The target is the chemotaxis protein CheW from Xanthomonas perforans, or possibly one domain of it: LDVMPGDADVAAQYLTFQLDGETFATSILGIREIIQYRAPTPVPSMPDCVRGVINLRGAVVPVVDLQSRLGRADSTIGKRSCIVIVASEQAQGTQVIGVLVDAVNAVIEQAEQDIEAA

The starting binder is a nanobody of 122 residues: QVQLVESGGGSVQAGGSLRLSCAASGSIFSINEMGWYRQAPGKQRELVAAIYFGVIIHYADFVKGRFTISRDNAKNTVYLQMNSLKPEDTAVYYCKAAIYPSPGDPRDYEYWGQGTQVTVSS

The predicted pose of the binder on its target:
């Protein structure tokens, strides 16, 4: 994804995706890549939202399933399932995670989050 | 060990706007989820909007297109911009933060603010 300098002056662009019939979004600026589902290696005794880890070009990336945070059963893997690799800038450094999704929809544009005219 | 303080509530006429703020303090570097819930009189508390891992956004169906959740660059304050307010948006709005399990601590933690009243009159 290629984003011009001065991003604050451009309408935000989001990738939308499906999880258990619900639509989620993430800024395209944080997306590293989208990969086909592949079964993560389970991490024993981990809580329900962490399916395991995958090896992404030598990096260990945790794969999370947000359905359990919504109070629902774990996601069922289907034909369109994929993992959205996202980076989040944290105070302690960049965190990279994979988010298990049922399907990726489309890129949408949204007005400035603050809606300054209000 | 996370404290949340909401602000920005108040009264507004239908069609108006309000911006809620939620300042987090304490063990803020471990926070994986922040979001807004609301509870109207006689109703159960319900999700309004959430940010997961600082980057994944989810809005409840009833607020899409009218409300925008955001986080500042310091990642310790979350905002809810509420536009085109309706009387049915009248509720106490609560900030939530969650710390998800890690290799060293498999437990979930949830923290809630005290709530801020939003009143939308006809």
């Amino acid at each position: 994804l290629d984003v011009m300098p001065g991003d604050a002056d451009v309408a935000a662009q989001y990738l939308t995706f499906q999880l258990d019939g619900e639509t989620f979004a993430t800024s395209i600026l944080g997306i590293r890549e989208i990969i086909q589902y592949r079964a993560p290696t389970p991490v024993p005794s981990m809580p329900d939202c962490v399916r395991g880890v995958i090896n992404l070009r030598g990096a260990v990336v945790p794969v999370v399933d947000l359905q359990s945070r919504l109070g629902r059963a774990d996601s069922t893997i289907g034909k369109r399932s994929c993992i959205v690799i996202v980076a989040s800038e944290q105070a302690q450094g960049t965190q990279v995670i994979g988010v298990l999704v049922d399907a990726v929809n489309a890129v949408i544009e949204q007005a400035e989050q603050d809606i300054e005219a209000a | 060990q996370v404290q949340l303080v909401e602000s920005g509530g108040g009264s507004v006429q239908a069609g108006g706007s309000l911006r809620l703020s939620c300042a987090a303090s304490g063990s803020i570097f471990s926070i994986n989820e922040m979001g807004w819930y609301r509870q109207a009189p006689g109703k159960q508390r319900e999700l309004v909007a959430a940010i997961y891992f600082g980057v994944i956004i989810h809005y409840a169906d009833f607020v899409k297109g009218r409300f925008t959740i955001s986080r500042d660059n310091a990642k310790n304050t979350v905002y809810l911009q509420m536009n085109s307010l309706k009387p049915e948006d009248t509720a106490v709005y609560y900030c939530k933060a969650a710390i998800y399990p890690s290799p060293g601590d498999p437990r979930d933690y949830e923290y809630w603010g005290q709530g801020t009243q939003v009143t939308v009159s006809s």

The site on CheW combines hydrophobic residues, including Phe17, Phe24, Val64, Leu66, Ile97 and Val99, with a strand running from Glu22 to Ser27 and loops around Pro47 and Gln92. The nanobody starts with CDR2 against the strand and hydrophobic patch, CDR1 reaching Gln92 and CDR3 reaching Pro47, while both CDR1 and CDR3 contact the target's Arg69.

All structures and outcomes here are computed predictions, plausible but never checked by experiment. Numbering is sequential along each chain, with no antibody scheme applied. Each design mutates the incumbent, the best binder so far, and is compared with it.

Do Ile56Pro and Ser102Arg reduce binding to the target?

Yes, predicted binding falls sharply, and the starting design stays. Ile56 in CDR2 packs against the target's Phe17, Phe24, Thr26 and Val99, whereas Ser102 in CDR3 only grazes its Met46. The variant has no reliable placement. Proline offers less hydrophobic reach and constrains the backbone, making it the likelier culprit.

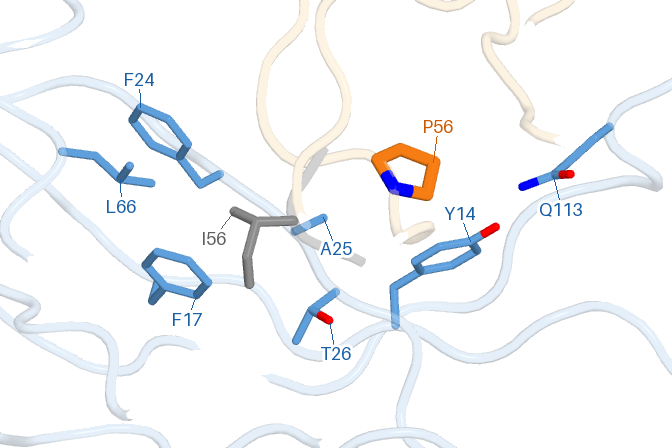
Ile56Pro near target Phe17, Phe24 and Thr26, with the old side chain gray, the new one orange and target residues blue. The close-ups each come from a single predicted structure, whose polar contacts are dashed; some don't hold up in repeat predictions, and the text doesn't count them.

Do Asn32Arg and Tyr100Phe help or hurt?

They are predicted to help, and this design becomes the incumbent. In CDR1, Asn32 has no stable partner, but the longer arginine reaches the target's Cys49. In CDR3, ring 100 moves from the target's Arg69 to Pro47 as the pose shifts. Better coverage of that loop may explain the gain, though neither mutation can claim it alone.

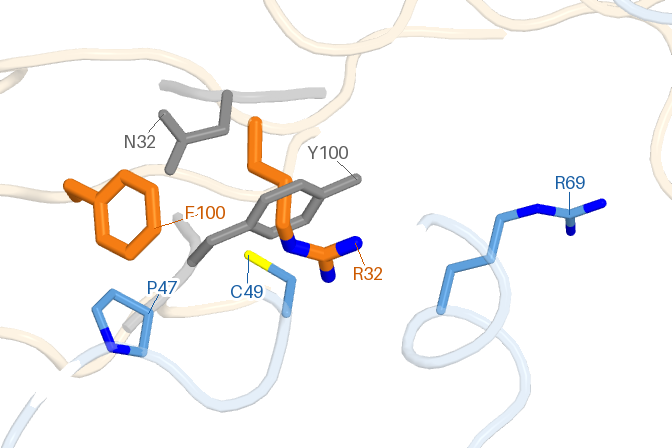
Tyr100Phe and Asn32Arg with target Pro47, Cys49 and Arg69.

What do Arg32Tyr and Val55Asn do to affinity?

They lower predicted affinity greatly. Arg32 lies against the target's Cys49, and the backbone of Val55 in CDR2 hydrogen-bonds to its Thr26. With a rigid ring at one position and a polar amide at the other, no dependable pose emerges, so the damage is hard to assign.

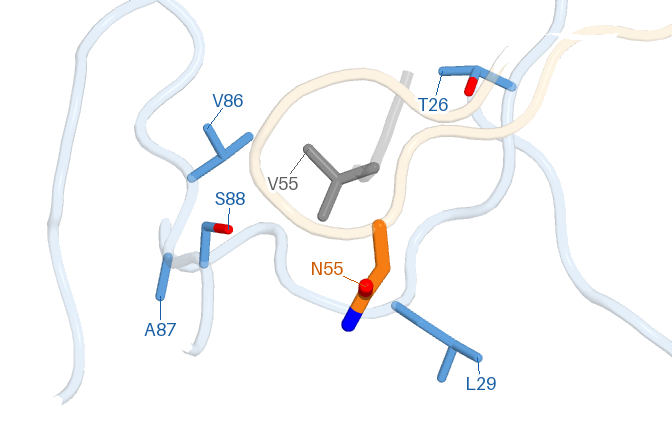
Val55Asn near target Thr26, Val86 and Ser88.

Could Tyr59Trp and Phe100Trp weaken the interaction?

Yes, they likely weaken it. Residue 59 in CDR2, previously without a regular contact, now touches the target's Ala25. Trp100 trades the target's Pro47 for Cys49, Val64, Leu66 and Arg69. The larger rings touch more surface but shift the pose, perhaps into a poorer overall fit.

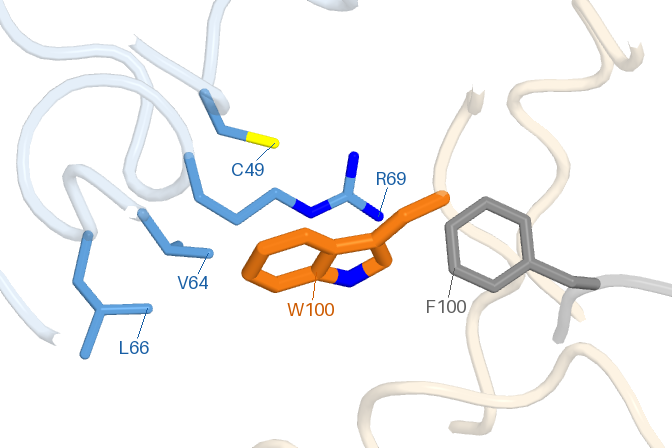
Phe100Trp with target Cys49, Val64, Leu66 and Arg69.

Is the variant with His58Met and Pro106Leu an improvement or a regression?

A predicted regression. Met58 in CDR2 lies against the target's Glu22 and Phe24 but gives up histidine's hydrogen bond to Glu22. Leu106 in CDR3 settles on the target's Ser45 and Pro47, which proline only brushes. The shifted pose also bonds framework Asn73 to target Glu89, but these gains may not repay the lost bond and loop rigidity.

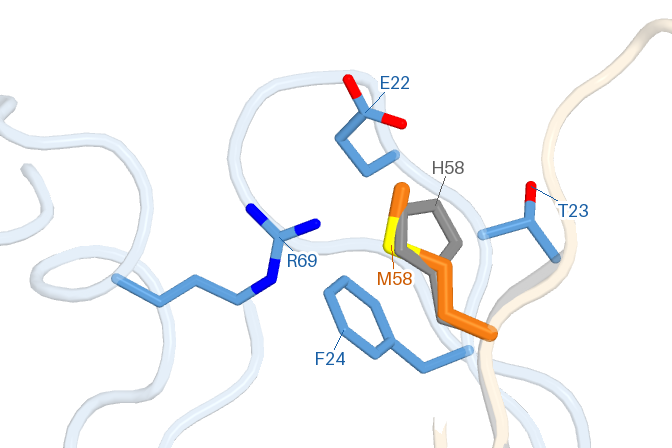
His58Met beside target Glu22 and Phe24.

What would you expect from Tyr52Thr and Phe100Leu?

Expect much weaker binding. Tyr52 in CDR2 covers the target's Phe24 and Leu66 and hydrogen-bonds to its Arg69, while the short threonine keeps only Leu66. Leu100 leaves the target's Pro47 for Arg69 as the pose moves. Removing both rings probably leaves hydrophobic surface poorly covered.

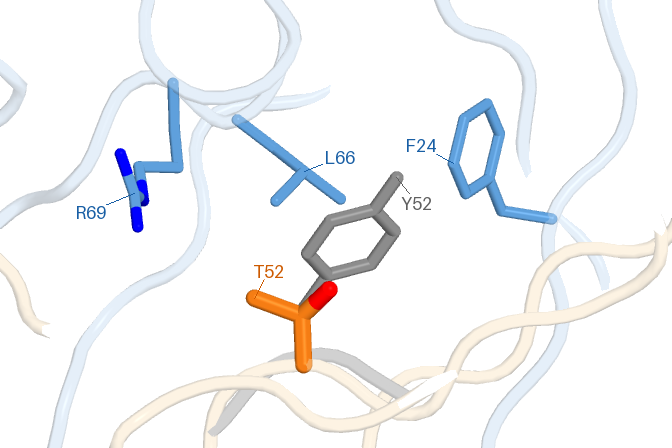
Tyr52Thr with target Phe24, Leu66 and Arg69.

Do Ile31Ser and Ile57Val reduce binding?

Yes, in the model they do. Ile31 in CDR1 makes a backbone hydrogen bond to the target's Gln90, which serine loses. Val57 in CDR2 preserves the backbone pairing with the target's Ala25, and the shifted pose brings binder Tyr52 against target Leu70. The lost CDR1 contact is a plausible cause, although a smaller side chain at 57 could also matter.

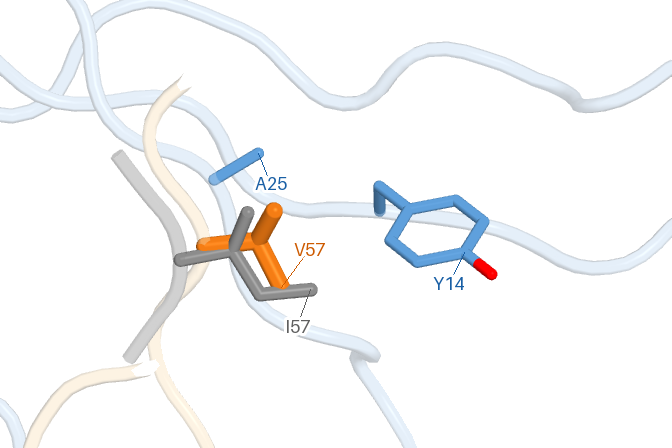
Ile57Val beside target Tyr14 and Ala25.

Do Tyr52Gln and Phe53Gly help or hurt?

They are predicted to hurt badly, leaving no trustworthy pose. Phe53 packs against the target's Val64, Leu66 and Ile97, and its backbone bonds to Ser88. Glycine removes that ring and loosens CDR2, while glutamine replaces the neighboring Tyr52 ring with a flexible polar chain. Together they probably dismantle much of the hydrophobic core.

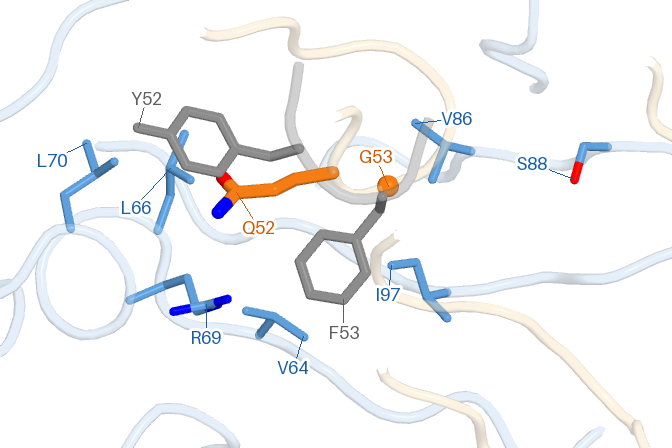
Phe53Gly and Tyr52Gln near target Val64, Leu66 and Ile97.

What do Ile31Ala and Tyr52Asn do to affinity?

They lower it steeply in the prediction, and the binder finds no convincing position. The contacts at stake are Ile31's bond to target Gln90 and Tyr52's hold on target Phe24, Leu66 and Arg69. Asparagine can hydrogen-bond, but it is presumably too small and polar to replace the ring.

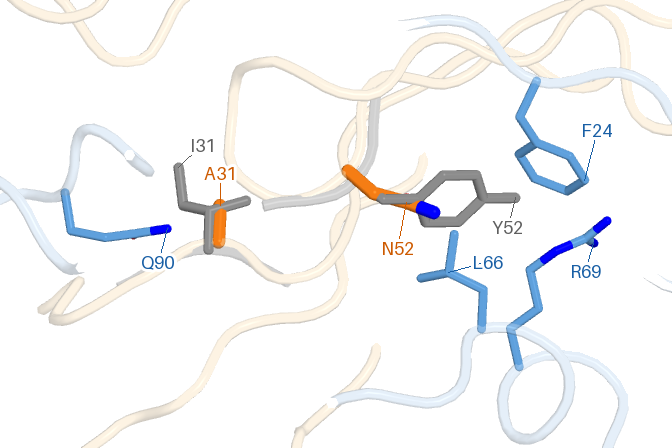
Tyr52Asn and Ile31Ala with target Phe24, Leu66, Arg69 and Gln90.

Could Val55Ile and Ile56Gln weaken the interaction?

Yes, they likely weaken it severely, with no credible pose remaining. Isoleucine adds just one carbon to Val55, whose backbone bonds to target Thr26. Glutamine is the more suspect change, since it puts an amide where Ile56 nestles among the target's Phe17, Phe24, Thr26, Leu66 and Val99.

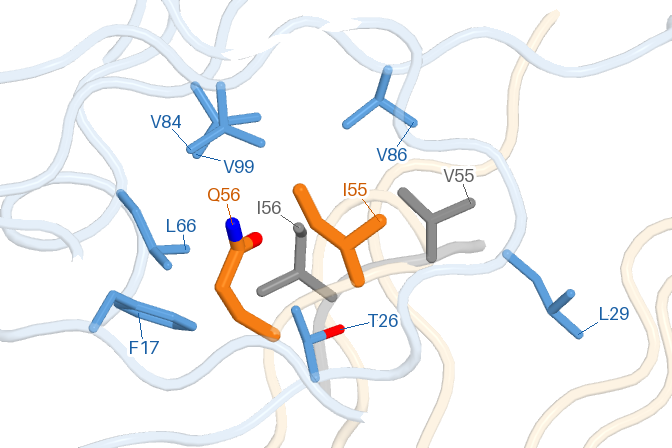
Ile56Gln and Val55Ile near target Phe17, Thr26, Val86 and Val99.

Is the design with Tyr52Gly and Tyr59Arg an improvement or a regression?

A large predicted regression, again without a reliable placement. Tyr59 has no lasting target contact to lose, whereas glycine at 52 strips away the ring covering target Phe24 and Leu66. That points to position 52, though the added charge at 59 cannot be ruled out.

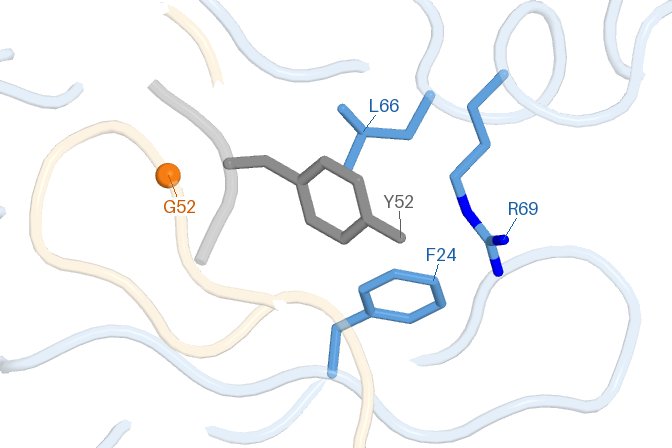
Tyr52Gly with target Phe24, Leu66 and Arg69.

What would you expect from Val55Leu, Ile57Thr and Pro106Ser?

Expect weaker binding. Leu55 keeps the bond to target Thr26 and packs on Val86, Ala87 and Ser88. Thr57 retains the pairing with target Ala25 and adds another hydrogen bond to it, while Ser106 meets target Ser45 and Met46. The pose shifts, pulling binder Ile56 off Thr26 and bringing target Arg69 near both Glu110, which forms a salt bridge, and the like-charged Arg32. That repulsion may contribute, but the contacts give no clear explanation.

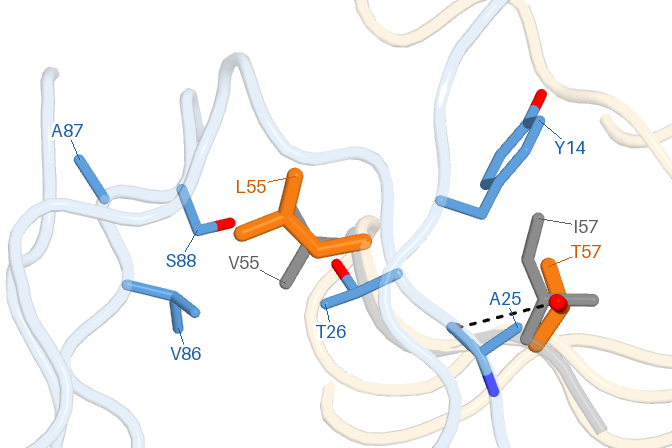
Val55Leu and Ile57Thr with target Ala25, Thr26, Val86 and Ser88.

Do Phe29Tyr and His58Lys reduce binding?

No, they increase predicted binding, and both are carried forward. Lys58 turns a hydrogen bond with the target's Glu22 into a salt bridge, bonds to the Thr23 backbone and still packs on Phe24. In CDR1, Tyr29 rests on target Gln92, which phenylalanine barely reaches. The shifted pose also brings binder Phe53 onto target Cys49. Charge pairing is an attractive explanation, but tyrosine may share the credit.

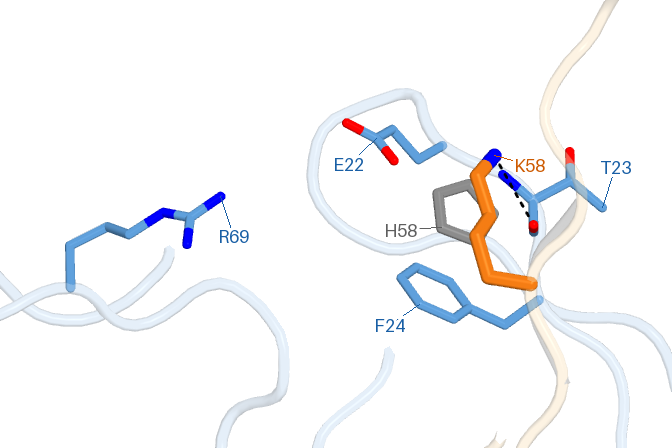
His58Lys with target Glu22, Thr23 and Phe24.

Do Lys58His and Glu110Pro help or hurt?

They hurt, according to the model. Histidine keeps target Phe24 but returns to a simple hydrogen bond with Glu22 and loses Thr23. Position 110 in CDR3 has no consistent contact either way, though proline could reshape the loop. As the pose shifts, binder Tyr52 leaves target Phe24, and Phe100 replaces Arg32 and Phe53 on target Cys49. The result fits a preference for lysine without proving it.

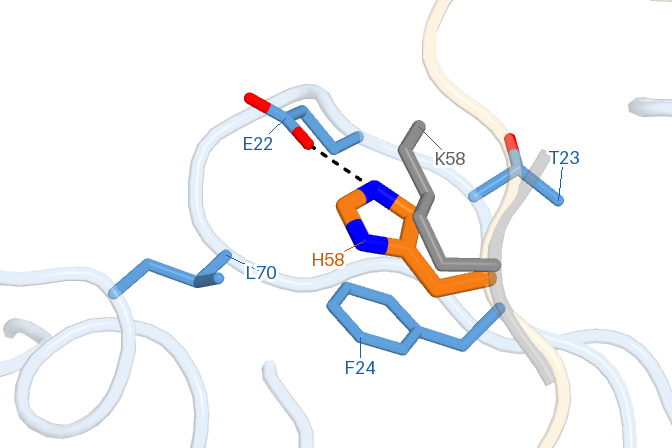
Lys58His beside target Glu22, Thr23 and Phe24.

What do Tyr29Gln and Lys58Trp do to affinity?

They lower the computed affinity. Gln29 only skims the target's Gln92. Trp58 hydrogen-bonds to target Glu22 and packs on it and Phe24, but has no charge for a salt bridge. Binder contacts with target Cys49 and Pro47 also disappear. Bulk at 58 seems a poor substitute for charge, although the lost ring at 29 may count too.

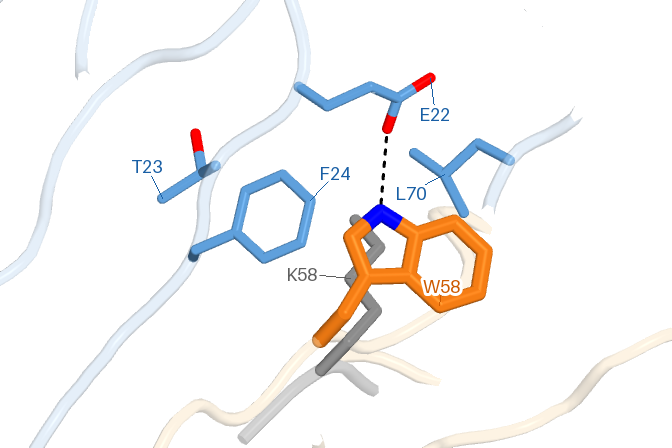
Lys58Trp with target Glu22, Thr23 and Phe24.

Could Ile57Phe, Phe100Tyr and Asp108Glu weaken the interaction?

Unlikely; they should strengthen it, and this design takes over as incumbent. Tyr100 keeps the target's Pro47, adds packing on Cys49 and hydrogen-bonds to its backbone. The hydroxyl absent since the earlier Tyr100Phe now appears to have a useful partner. Phe57 preserves the pairing with target Ala25, and Glu108 in CDR3 just reaches target Asp48, where aspartate has no steady contact.

Elsewhere, binder Arg32 swaps target Cys49 for a bond to the Leu66 backbone, and Phe53 pairs with the backbone of target Glu89. Val55 moves from target Val86 to Glu89, and Ile56 leaves target Thr26. The new hydrogen bonds may drive the gain, but no mutation is isolated.

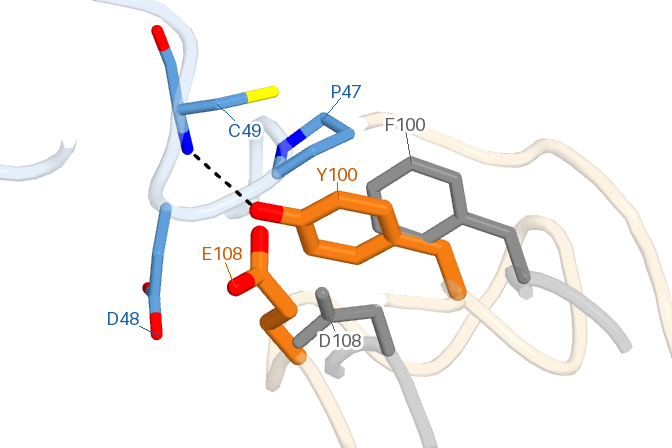
Phe100Tyr and Asp108Glu with target Pro47, Asp48 and Cys49.

Is the variant with Tyr52Leu and Ile56Val an improvement or a regression?

A regression in predicted binding. Leu52 still packs on target Phe24 and Leu66, while Val56 keeps target Phe17, Phe24 and Leu66 but falls short of Val99. The pose shifts, and although Lys58 regains its bond to target Thr23, the recently formed contacts with Glu89 and the Leu66 backbone vanish. Size and shape seem to matter even among hydrophobic residues.

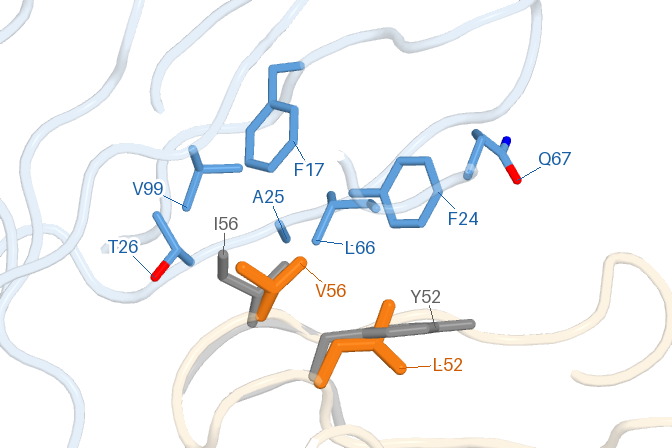
Ile56Val and Tyr52Leu with target Phe17, Phe24, Leu66 and Val99.

What would you expect from Ile31Val, Phe53Leu and Ile56Asp?

Expect far weaker binding, in a different pose. Val31 loses the bond to target Gln90, Asp56 has no stable partner, and Leu53 abandons the hydrophobic patch for the target's Glu33. Burying a carboxylate in place of Ile56 would be costly, which may explain why the binder relocates.

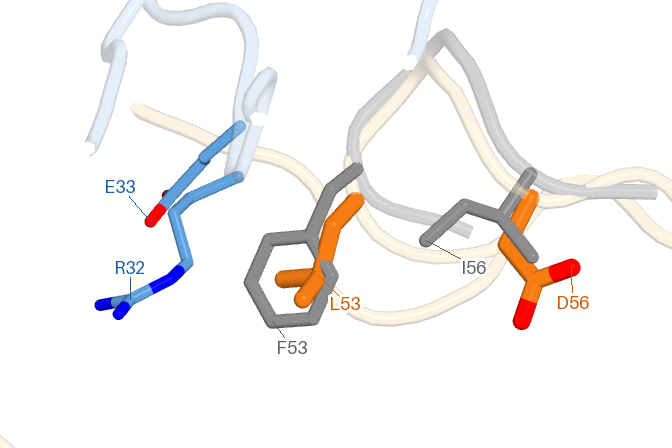
Phe53Leu and Ile56Asp, with the target's Arg32 and Glu33.

The best design overall is the incumbent produced by Ile57Phe, Phe100Tyr and Asp108Glu: QVQLVESGGGSVQAGGSLRLSCAASGSIYSIREMGWYRQAPGKQRELVAAIYFGVIFKYADFVKGRFTISRDNAKNTVYLQMNSLKPEDTAVYYCKAAIYPSPGDPREYEYWGQGTQVTVSS

It has a confidently modelled interface and is predicted to bind far better than the start. Its net mutations are Phe29Tyr, Asn32Arg, Ile57Phe, His58Lys and Asp108Glu, with position 100 back at tyrosine.

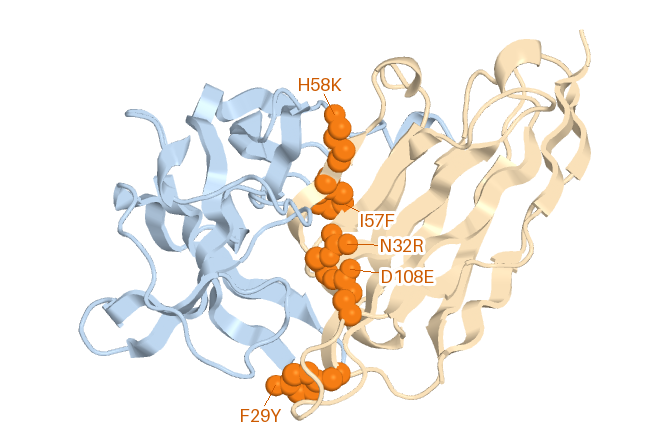
The final complex, with the target pale blue, the binder pale orange and side chains that differ from the start as orange spheres.

The predictions favor a hydrophobic CDR2 core: aromatic rings at 52 and 53 and isoleucine at 56, covering the target's Phe17, Phe24, Val64, Leu66, Ile97 and Val99. Backbone hydrogen bonds surround it, joining binder Val55 to Thr26, Phe57 to Ala25, Phe53 to Ser88 and Glu89, and Ile31 to Gln90. Framework Asn73 adds bonds to target Glu89 and Ala91.

At the rim, they favor lysine at 58 beside target Glu22, though the final model shows packing there instead of a salt bridge. They also favor arginine at 32 reaching the target's Leu66 backbone, tyrosine at 100 against its Pro47 and Cys49, and proline at 106 pairing with its Asp48 backbone. Because mutations always come in groups, these individual preferences are inferences. The models argue most consistently against shrinking residues 52, 53 and 56 or making them polar, and against adding contacts at the expense of the overall fit.